Designing an antibody Fv against a polymerase beta nucleotidyltransferase domain

The target is a polymerase beta nucleotidyltransferase domain-containing protein from Candidatus Taylorbacteria.

Target sequence: MEIEEVKKEVVKILKDELPRGYAAFFFGSRVTGTASERADLDVGIEQDNGKVIPFEIMSKIKGGIESLPTLFTIDVVDFSTLSDDFKKVAKQTIETIICV

Starting Fv, numbered sequentially along each chain: VH: DVQLQESGPSLVKPSQTLSLTCSVTGDSVESKGWSWIRKFPGNRLEYMGYVYYLDKTHYNPSLKSRISITRDTSKNQYYLDLNSVTTEDTATYYCANSPLQYWGQGTLVTVSA VL: DIVLTQSPATLSVTPGNSVSLSCRASQSVGSSLHWYQQKSHESPRLLIKAISTRMSGIPSRFSGSGSGTDFTLSINSVETEDFGMYFCQQMKNHLITFGGGTKLEIK

Computed backbone of the complex, before any changes:
């Protein structure tokens, strides 16, 4: 499964599993235009309240993504666990999937 | 640490349904995607299909009227059913994860009268 | 369907020599082109993913290259353990297909 099909399937999984009050987006080198063909696909998720995402929700999302027939590495990151400095840099360029 | 093992009959008569089981250890069958592949005499590989997120399936178009892939989370197993077999379905059948990184050992199924 | 054509069907080689195995796709597969090795009485083993990325534990004498529709698996200084079948495989969409294979055998 090529990156564009992977992104489509990831979007479907996120929309199925995330309740109201969540934002989701692609970030990292594939969004900034610096990615190699083999670069990871980075997915950011956060709640509008800033709380850590429940483990059950993250586990279902990661499981759904791992079920896809692809050998790309897909990283799913709970942005509430990141430093404010890292979030500021990472959010300079994102591709929005779900708005709060 | 993921291990897959095929089991089922080694001989099936024409027109019957070929039913195979893949037992998965080291991972949950519910949380991942799972495939069936077969190798014909003469070393040709054919991808048959897979089951993935929310029990969605995708089948090889050449098989889609005859194939069913299902799973049972309570047994940590998934299954292949291939209907209306002919001698041309004689092959070694493999189970594998959806990206085809971890494979079972394979099981030879002969379709003969 | 995306058809993968592998050539040659059989390659006879003396250990120590180098070989190249060809895979041609009927349409572009992007970077979703992978190489498998299958030895006698074994399951297929993923060697190289995404054209050129060697899997963990795969010797550096294996390398992959190519783009678009034309791909190559190269084996430098073939060893006796390398004999067997080699398959390319594409995973562009849900339509997964394998090449017909190249048999690498001792000369």
């Amino acid at each position: 499964m090529e990156i564009e099909e992977v992104k489509k399937e990831v979007v479907k999984i996120l929309k199925d599993e995330l309740p109201r009050g969540y934002a989701a987006f692609f970030f990292g080198s594939r969004v900034t235009g610096t990615a190699s063909e083999r670069a990871d696909l980075d997915v950011g998720i956060e709640q509008d309240n800033g709380k850590v995402i429940p483990f059950e929700i993250m586990s279902k999302i990661k499981g759904g993504i791992e079920s896809l027939p692809t050998l790309f590495t897909i990283d799913v990151v709970d942005f509430s666990t990141l430093s404010d400095d890292f979030k500021k840099v990472a959010k300079q360029t994102i591709e929005t999937i779900i708005c709060v | 640490d993921v291990q897959l093992q095929e089991s089922g009959p080694s001989l099936v008569k024409p027109s019957q349904t070929l039913s195979l089981t893949c037992s998965v250890t080291g991972d949950s069958v519910e949380s991942k995607g799972w495939s069936w592949i077969r190798k014909f005499p003469g070393n040709r590989l054919e991808y048959m299909g897979y089951v993935y997120y929310l029990d969605k399936t995708h089948y090889n178009p050449s098989l889609k009227s005859r194939i069913s892939i299902t799973r049972d989370t309570s047994k940590n197993q998934y299954y292949l059913d291939l209907n209306s077999v002919t001698t041309e379905d004689t092959a070694t059948y493999y189970c594998a994860n959806s990206p085809l990184q971890y494979w079972g050992q394979g099981t030879l199924v002969t379709v003969s009268a | 369907d995306i058809v993968l054509t592998q050539s040659p069907a059989t390659l006879s080689v003396t250990p120590g020599n180098s070989v190249s195995l060809s895979c041609r796709a009927s349409q572009s597969v992007g970077s979703s082109l992978h190489w498998y090795q299958q030895k006698s009485h074994e399951s297929p083993r993923l060697l190289i993913k995404a054209i050129s990325t060697r899997m963990s534990g795969i010797p550096s004498r294996f390398s992959g290259s190519g783009s678009g529709t034309d791909f190559t698996l190269s084996i430098n200084s073939v060893e006796t353990e390398d004999f067997g079948m080699y398959f390319c495989q594409q995973m562009k969409n849900h339509l997964i297909t394998f090449g017909g294979g190249t048999k690498l055998e001792i000369k």

All structures and outcomes here are computed, so every statement about binding is a prediction, not a measurement.

1. The first variant combines VH K32Q in CDR-H1 with VH S98L in CDR-H3, and it ranks far lower than the starting design. VH K32 forms a salt bridge with target E66, while VH S98 hydrogen bonds to the backbone of target S67 and L68 and rests against P69. Glutamine lacks the charge, and leucine replaces a small hydroxyl with hydrocarbon bulk. The variant cannot be placed reliably on the target, and either substitution could be responsible. The starting design remains the incumbent, the best so far.

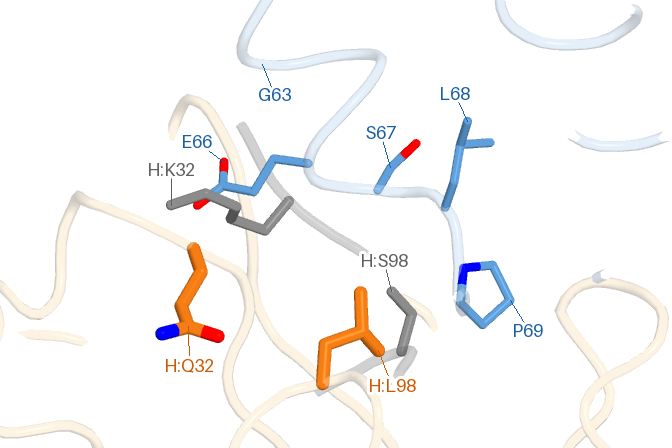
VH K32Q and S98L beside target E66, S67, L68 and P69, with old side chains gray, new ones orange and target residues blue. Dashes in these pictures mark polar contacts in a single prediction; the description keeps to bonds found in a majority of the models.

2. VL I51F in CDR-L2 and VL K92R in CDR-L3 together leave the ranking essentially unchanged. VL I51 only grazes target E37, and phenylalanine finds no lasting contact. Arginine at VL 92 keeps lysine's contact with target E2, including a hydrogen bond between the two backbones, which needs no particular side chain. VL H94 gains a hydrogen bond to target E9 without evident benefit. The incumbent stays.

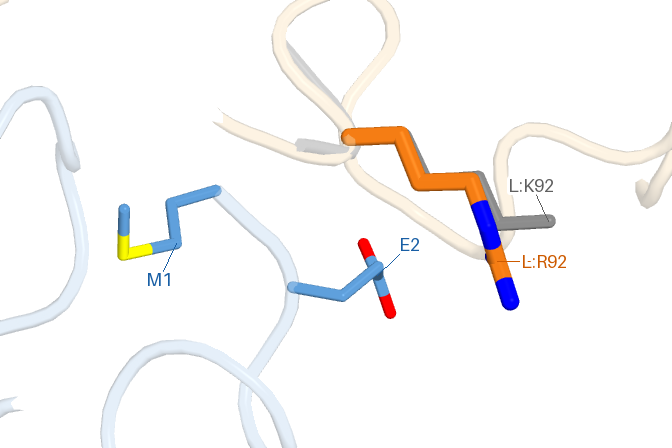
VL K92R beside target M1 and E2.

3. VL S32K, in CDR-L1, is predicted to diminish binding. The serine hydrogen bonds to target E2 through both backbone and side chain. Lysine might seem a natural partner for glutamate, but it merely lies against target M1, E2 and F72. Although VL N93 gains a hydrogen bond to target E5, VL S52 and T53 lose theirs to R38, and VL K92 loses its backbone bond to E2. The longer side chain probably unsettles the surrounding fit, and serine is retained.

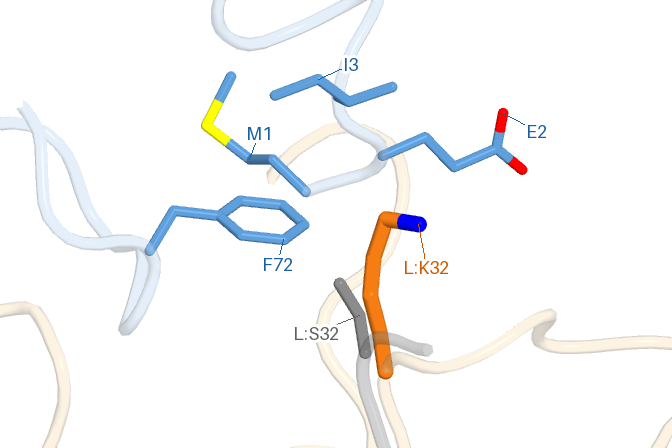
VL S32K among target M1, E2, I3 and F72.

4. With VH P99A in CDR-H3, the design ranks higher. Alanine touches target L71 as proline did, and VH Q101 now reaches that leucine too, while VL T53 loses its hydrogen bond to target R38. Removing the proline ring may let the loop settle more comfortably around L71. This variant becomes the incumbent.

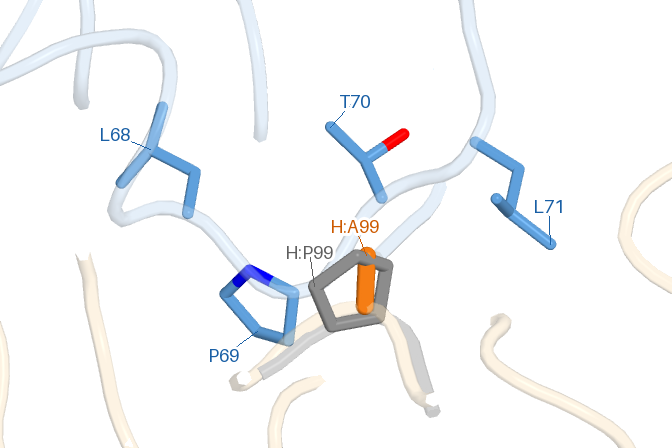
VH P99A beside target L68, P69, T70 and L71.

5. Pairing VH K32R with VL S31K, in CDR-H1 and CDR-L1, is predicted to boost binding. Arginine preserves the salt bridge to target E66. VL S31 had touched target E37 and hydrogen bonded to its backbone, whereas lysine only brushes E2, and VL A50 loses contact with target R38. These contacts do not explain the gain. Added positive charge near an acidic surface may help, as may arginine's broader charged group, but neither substitution is tested alone. Both are carried forward.

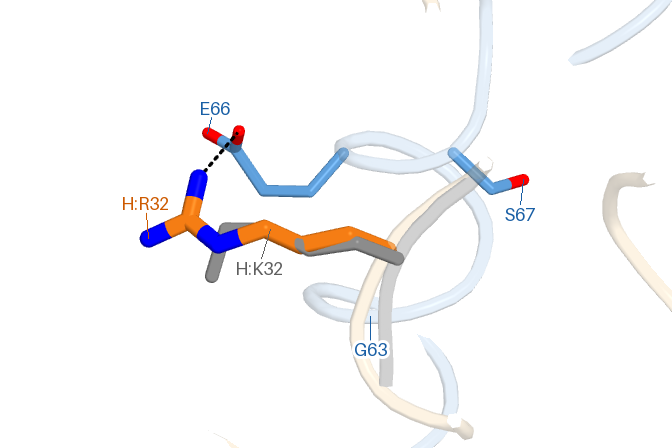
VH K32R near target G63, E66 and S67.

6. The variant with VL H94F, in CDR-L3, ranks lower than the incumbent. Histidine makes only glancing contact with target M1, and phenylalanine has no consistent partner. A new hydrogen bond from VL S32 to the M1 backbone does not compensate. The lost contact is too slight to explain much, though a nonpolar ring may be ill suited to a position near target E5 and E9. The substitution is dropped.

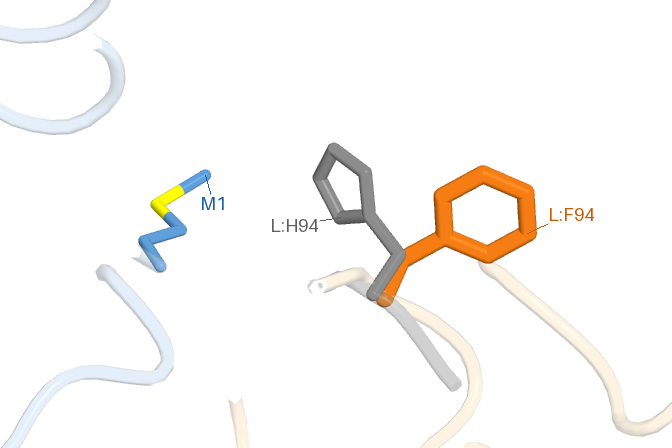
VL H94F near target M1.

7. VH Y52W and Y53V, neighbors in CDR-H2, are predicted to diminish binding sharply. In the incumbent, VH Y52 lies against target S67 and L68. VH Y53 spans target I13, D16 and G64, hydrogen bonds to E17, and uses its backbone to bond to S67. Valine has neither the reach nor the hydroxyl for that role, and tryptophan may crowd its site. No dependable bound structure emerges to distinguish these possibilities. Both tyrosines stay.

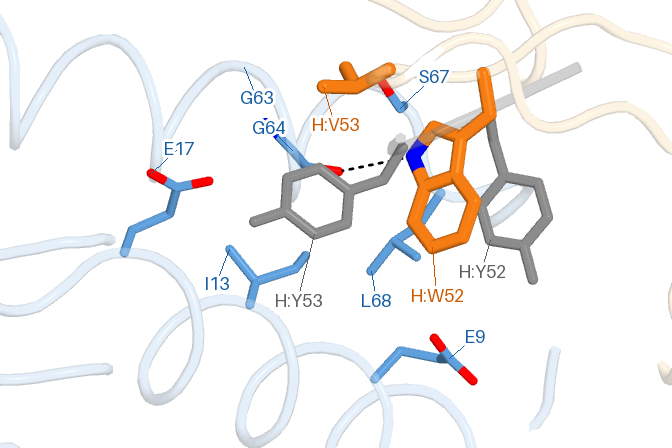
VH Y52W and Y53V facing target I13, E17, G64, S67 and L68.

8. Combining VH A99M in CDR-H3 with VL N93T in CDR-L3 sends the design far down the ranking. VH A99 sits against target L71, while VL N93 has only marginal contact with M1, and the variant's placement is too uncertain to show new contacts. Methionine may be too long for a space that accepts proline and alanine, although an effect of the threonine cannot be excluded. The incumbent is kept.

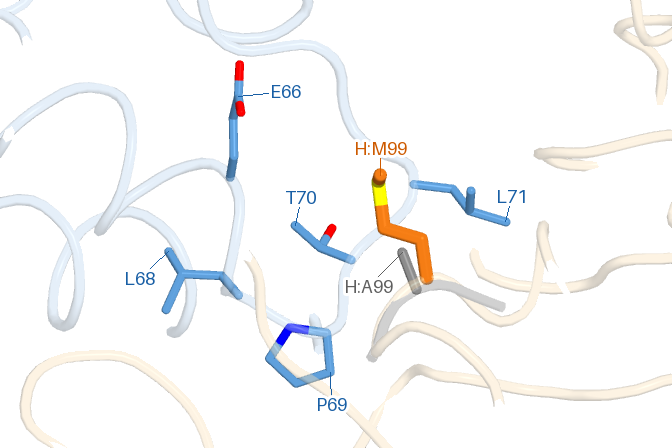
VH A99M beside target L68, P69, T70 and L71.

9. A variant carrying VH S31T in CDR-H1 and VH Y50K in CDR-H2 ranks far lower. VH S31 skims target G63 and E66, while VH Y50 rests against P69. Aromatic rings pair well with proline, and a flexible, charged lysine offers no such flat surface. That makes Y50K the likelier cause, but the substitutions are not separated and the model gives no trustworthy complex. Neither is adopted.

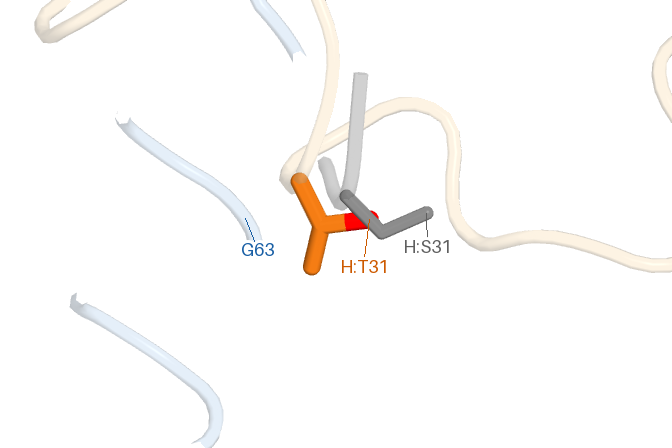
VH S31T near target G63, with the variant laid onto the earlier design's pose.

10. VH S98G with VH A99L, both in CDR-H3, is predicted to diminish binding greatly, and the Fv again lacks a reliable position. Glycine removes the hydroxyl that bonds to the backbone of target S67, along with the side chain that touches P69. Leucine adds bulk where alanine meets target L71. Together with variants 1 and 8, this suggests a closely fitted loop, though each of those comparisons also involves a second substitution. The incumbent stands.

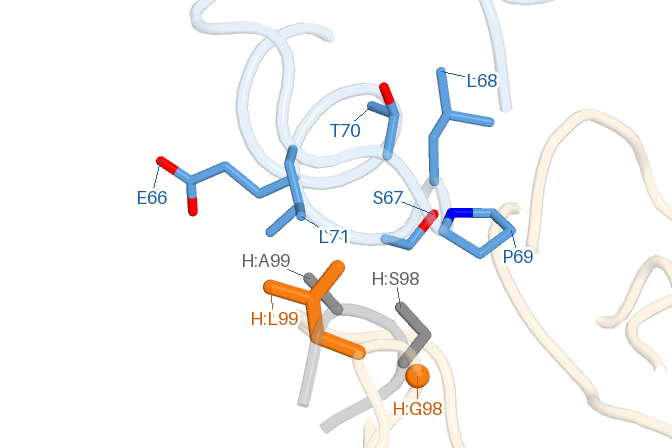
VH S98G and A99L along target residues E66 to L71.

11. VL N93G and H94R, adjacent in CDR-L3, yield a variant that ranks higher. Both original residues only graze target M1. Glycine still does, but arginine forms a salt bridge with E5 on a target helix. VL K92 gains contact with target E2, while VL S32 loses a hydrogen bond to it. The new charge pair is a plausible source of the gain, and glycine's flexibility may help position it. Both substitutions enter the incumbent.

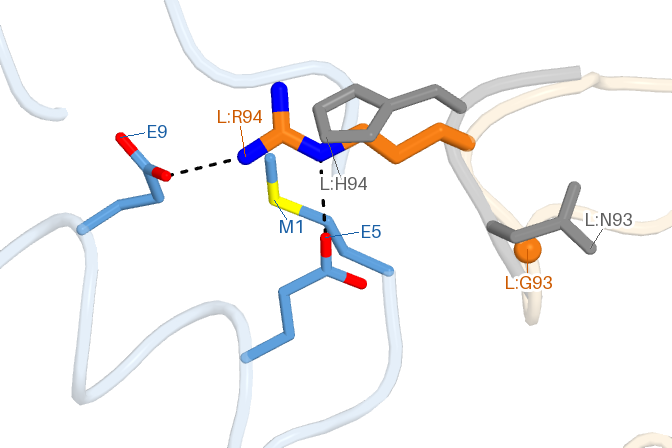
VL N93G and H94R near target M1, E5 and E9.

12. On its own, VL M91Q in CDR-L3 is predicted to diminish binding. Methionine nestles against target T70 and L71 while its backbone hydrogen bonds to that of M1. Glutamine keeps the backbone bond and adds a hydrogen bond to the backbone of target P69, but gives up the contacts with T70 and L71. Nonpolar packing appears to be worth more here than the extra polar bond, so methionine remains.

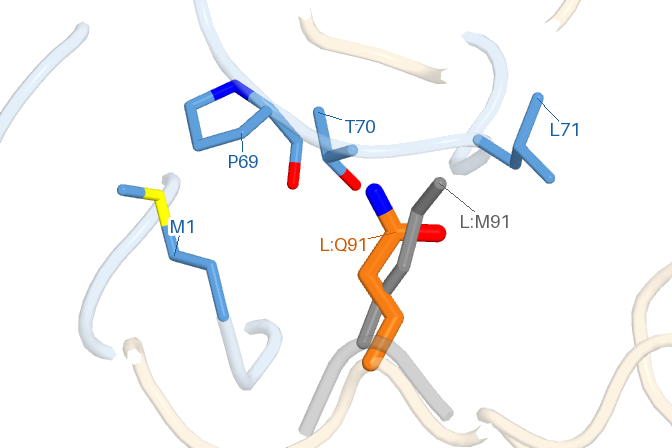
VL M91Q among target M1, P69, T70 and L71.

13. When VL M91Q is joined by VL R94F, the design ranks far lower than the incumbent. Glutamine again trades target T70 and L71 for P69. Phenylalanine touches target M1 and E9 but cannot form the salt bridge with E5. VL K31 and S32 gain hydrogen bonds at the target's N terminus, while VH Y53 loses contact with target D16 and VH Q101 with L71. The drop exceeds that for M91Q alone, which supports the value of arginine at VL 94. The incumbent is unchanged.

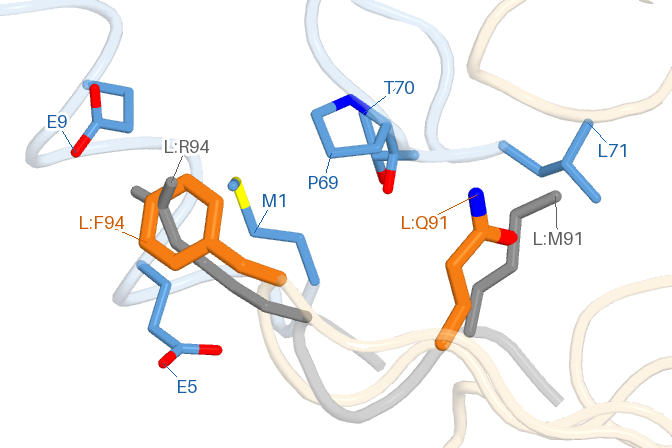
VL M91Q and R94F with target M1, E5, E9, P69, T70 and L71.

14. For VH Y53F with VH L54F, in CDR-H2, the prediction is greatly diminished binding, with no credible bound arrangement. Phenylalanine at VH 53 keeps the ring that lies across target I13, D16, E17 and G64 but lacks the hydroxyl that bonds to E17. At VH 54, a larger ring replaces a leucine that scarcely reaches target D16. The lost hydrogen bond, the added bulk or both may matter. Neither substitution is kept.

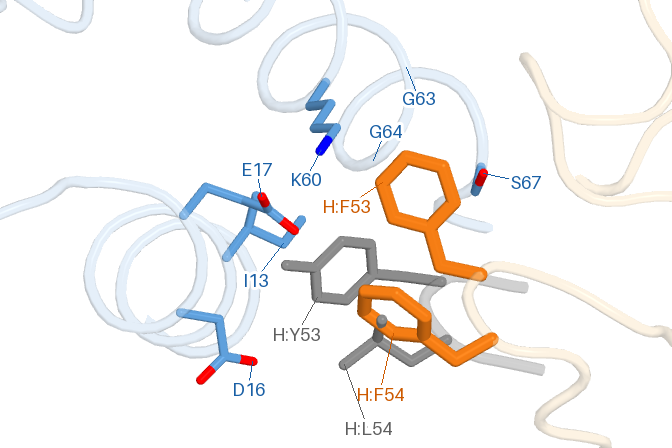
VH Y53F and L54F facing target I13, D16, E17, G64 and S67.

15. VH G33Y, in CDR-H1, ranks far lower. Glycine has only faint contact with target E66 and S67, yet with tyrosine the model finds no convincing complex. The absence of a side chain probably allows close approach to the target helix, or permits a loop shape that tyrosine disfavors. Glycine stays.

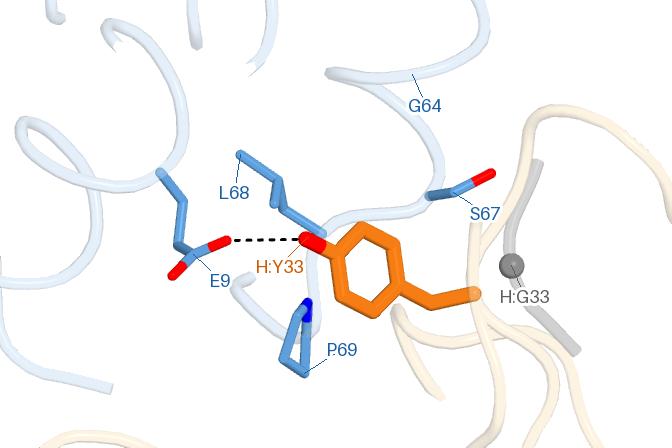
VH G33Y near target G64, S67, L68 and P69.

The best design overall is variant 11, carrying VH K32R and P99A with VL S31K, N93G and H94R. It ranks far higher than the starting design, and its predicted interface is moderately confident.

Final sequence: VH: DVQLQESGPSLVKPSQTLSLTCSVTGDSVESRGWSWIRKFPGNRLEYMGYVYYLDKTHYNPSLKSRISITRDTSKNQYYLDLNSVTTEDTATYYCANSALQYWGQGTLVTVSA VL: DIVLTQSPATLSVTPGNSVSLSCRASQSVGKSLHWYQQKSHESPRLLIKAISTRMSGIPSRFSGSGSGTDFTLSINSVETEDFGMYFCQQMKGRLITFGGGTKLEIK

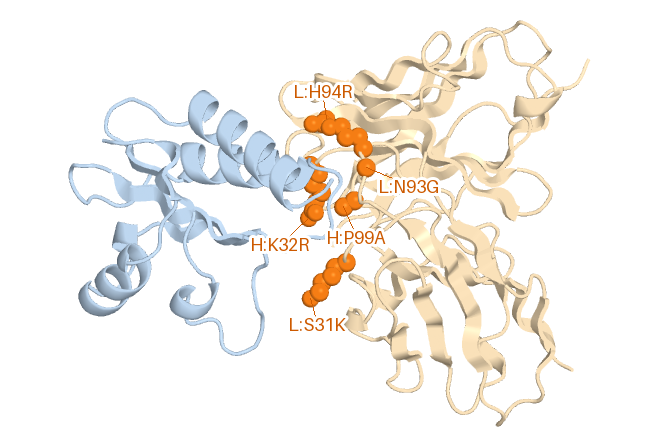
The final complex, with the target pale blue, the Fv pale orange and side chains that differ from the start shown as orange spheres.

Against this target, the predictions favor a close, largely nonpolar fit around the loop from L68 to L71. Target L71 is surrounded by VH A99 and Q101 and VL H34, L46, K49 and M91, with alanine preferred to proline at VH 99 and methionine to glutamine at VL 91. The favored design also keeps tyrosine at VH 50 against target P69, at VH 52 against S67 and L68, and at VH 53 across I13 to E17. Serine at VH 98 bonds to the target backbone, and the backbone of VL 91 and 92 holds the target's N terminus.

Around this core, the predictions favor positive side chains placed to form salt bridges: arginine at VH 32 for target E66 and at VL 94 for E5. They disfavor lysine at VL 32, phenylalanine at VL 94 and tyrosine in place of glycine at VH 33. On the weaker evidence of paired substitutions, they also argue against enlarging VH 98 or 99 and against replacing the CDR-H2 tyrosines.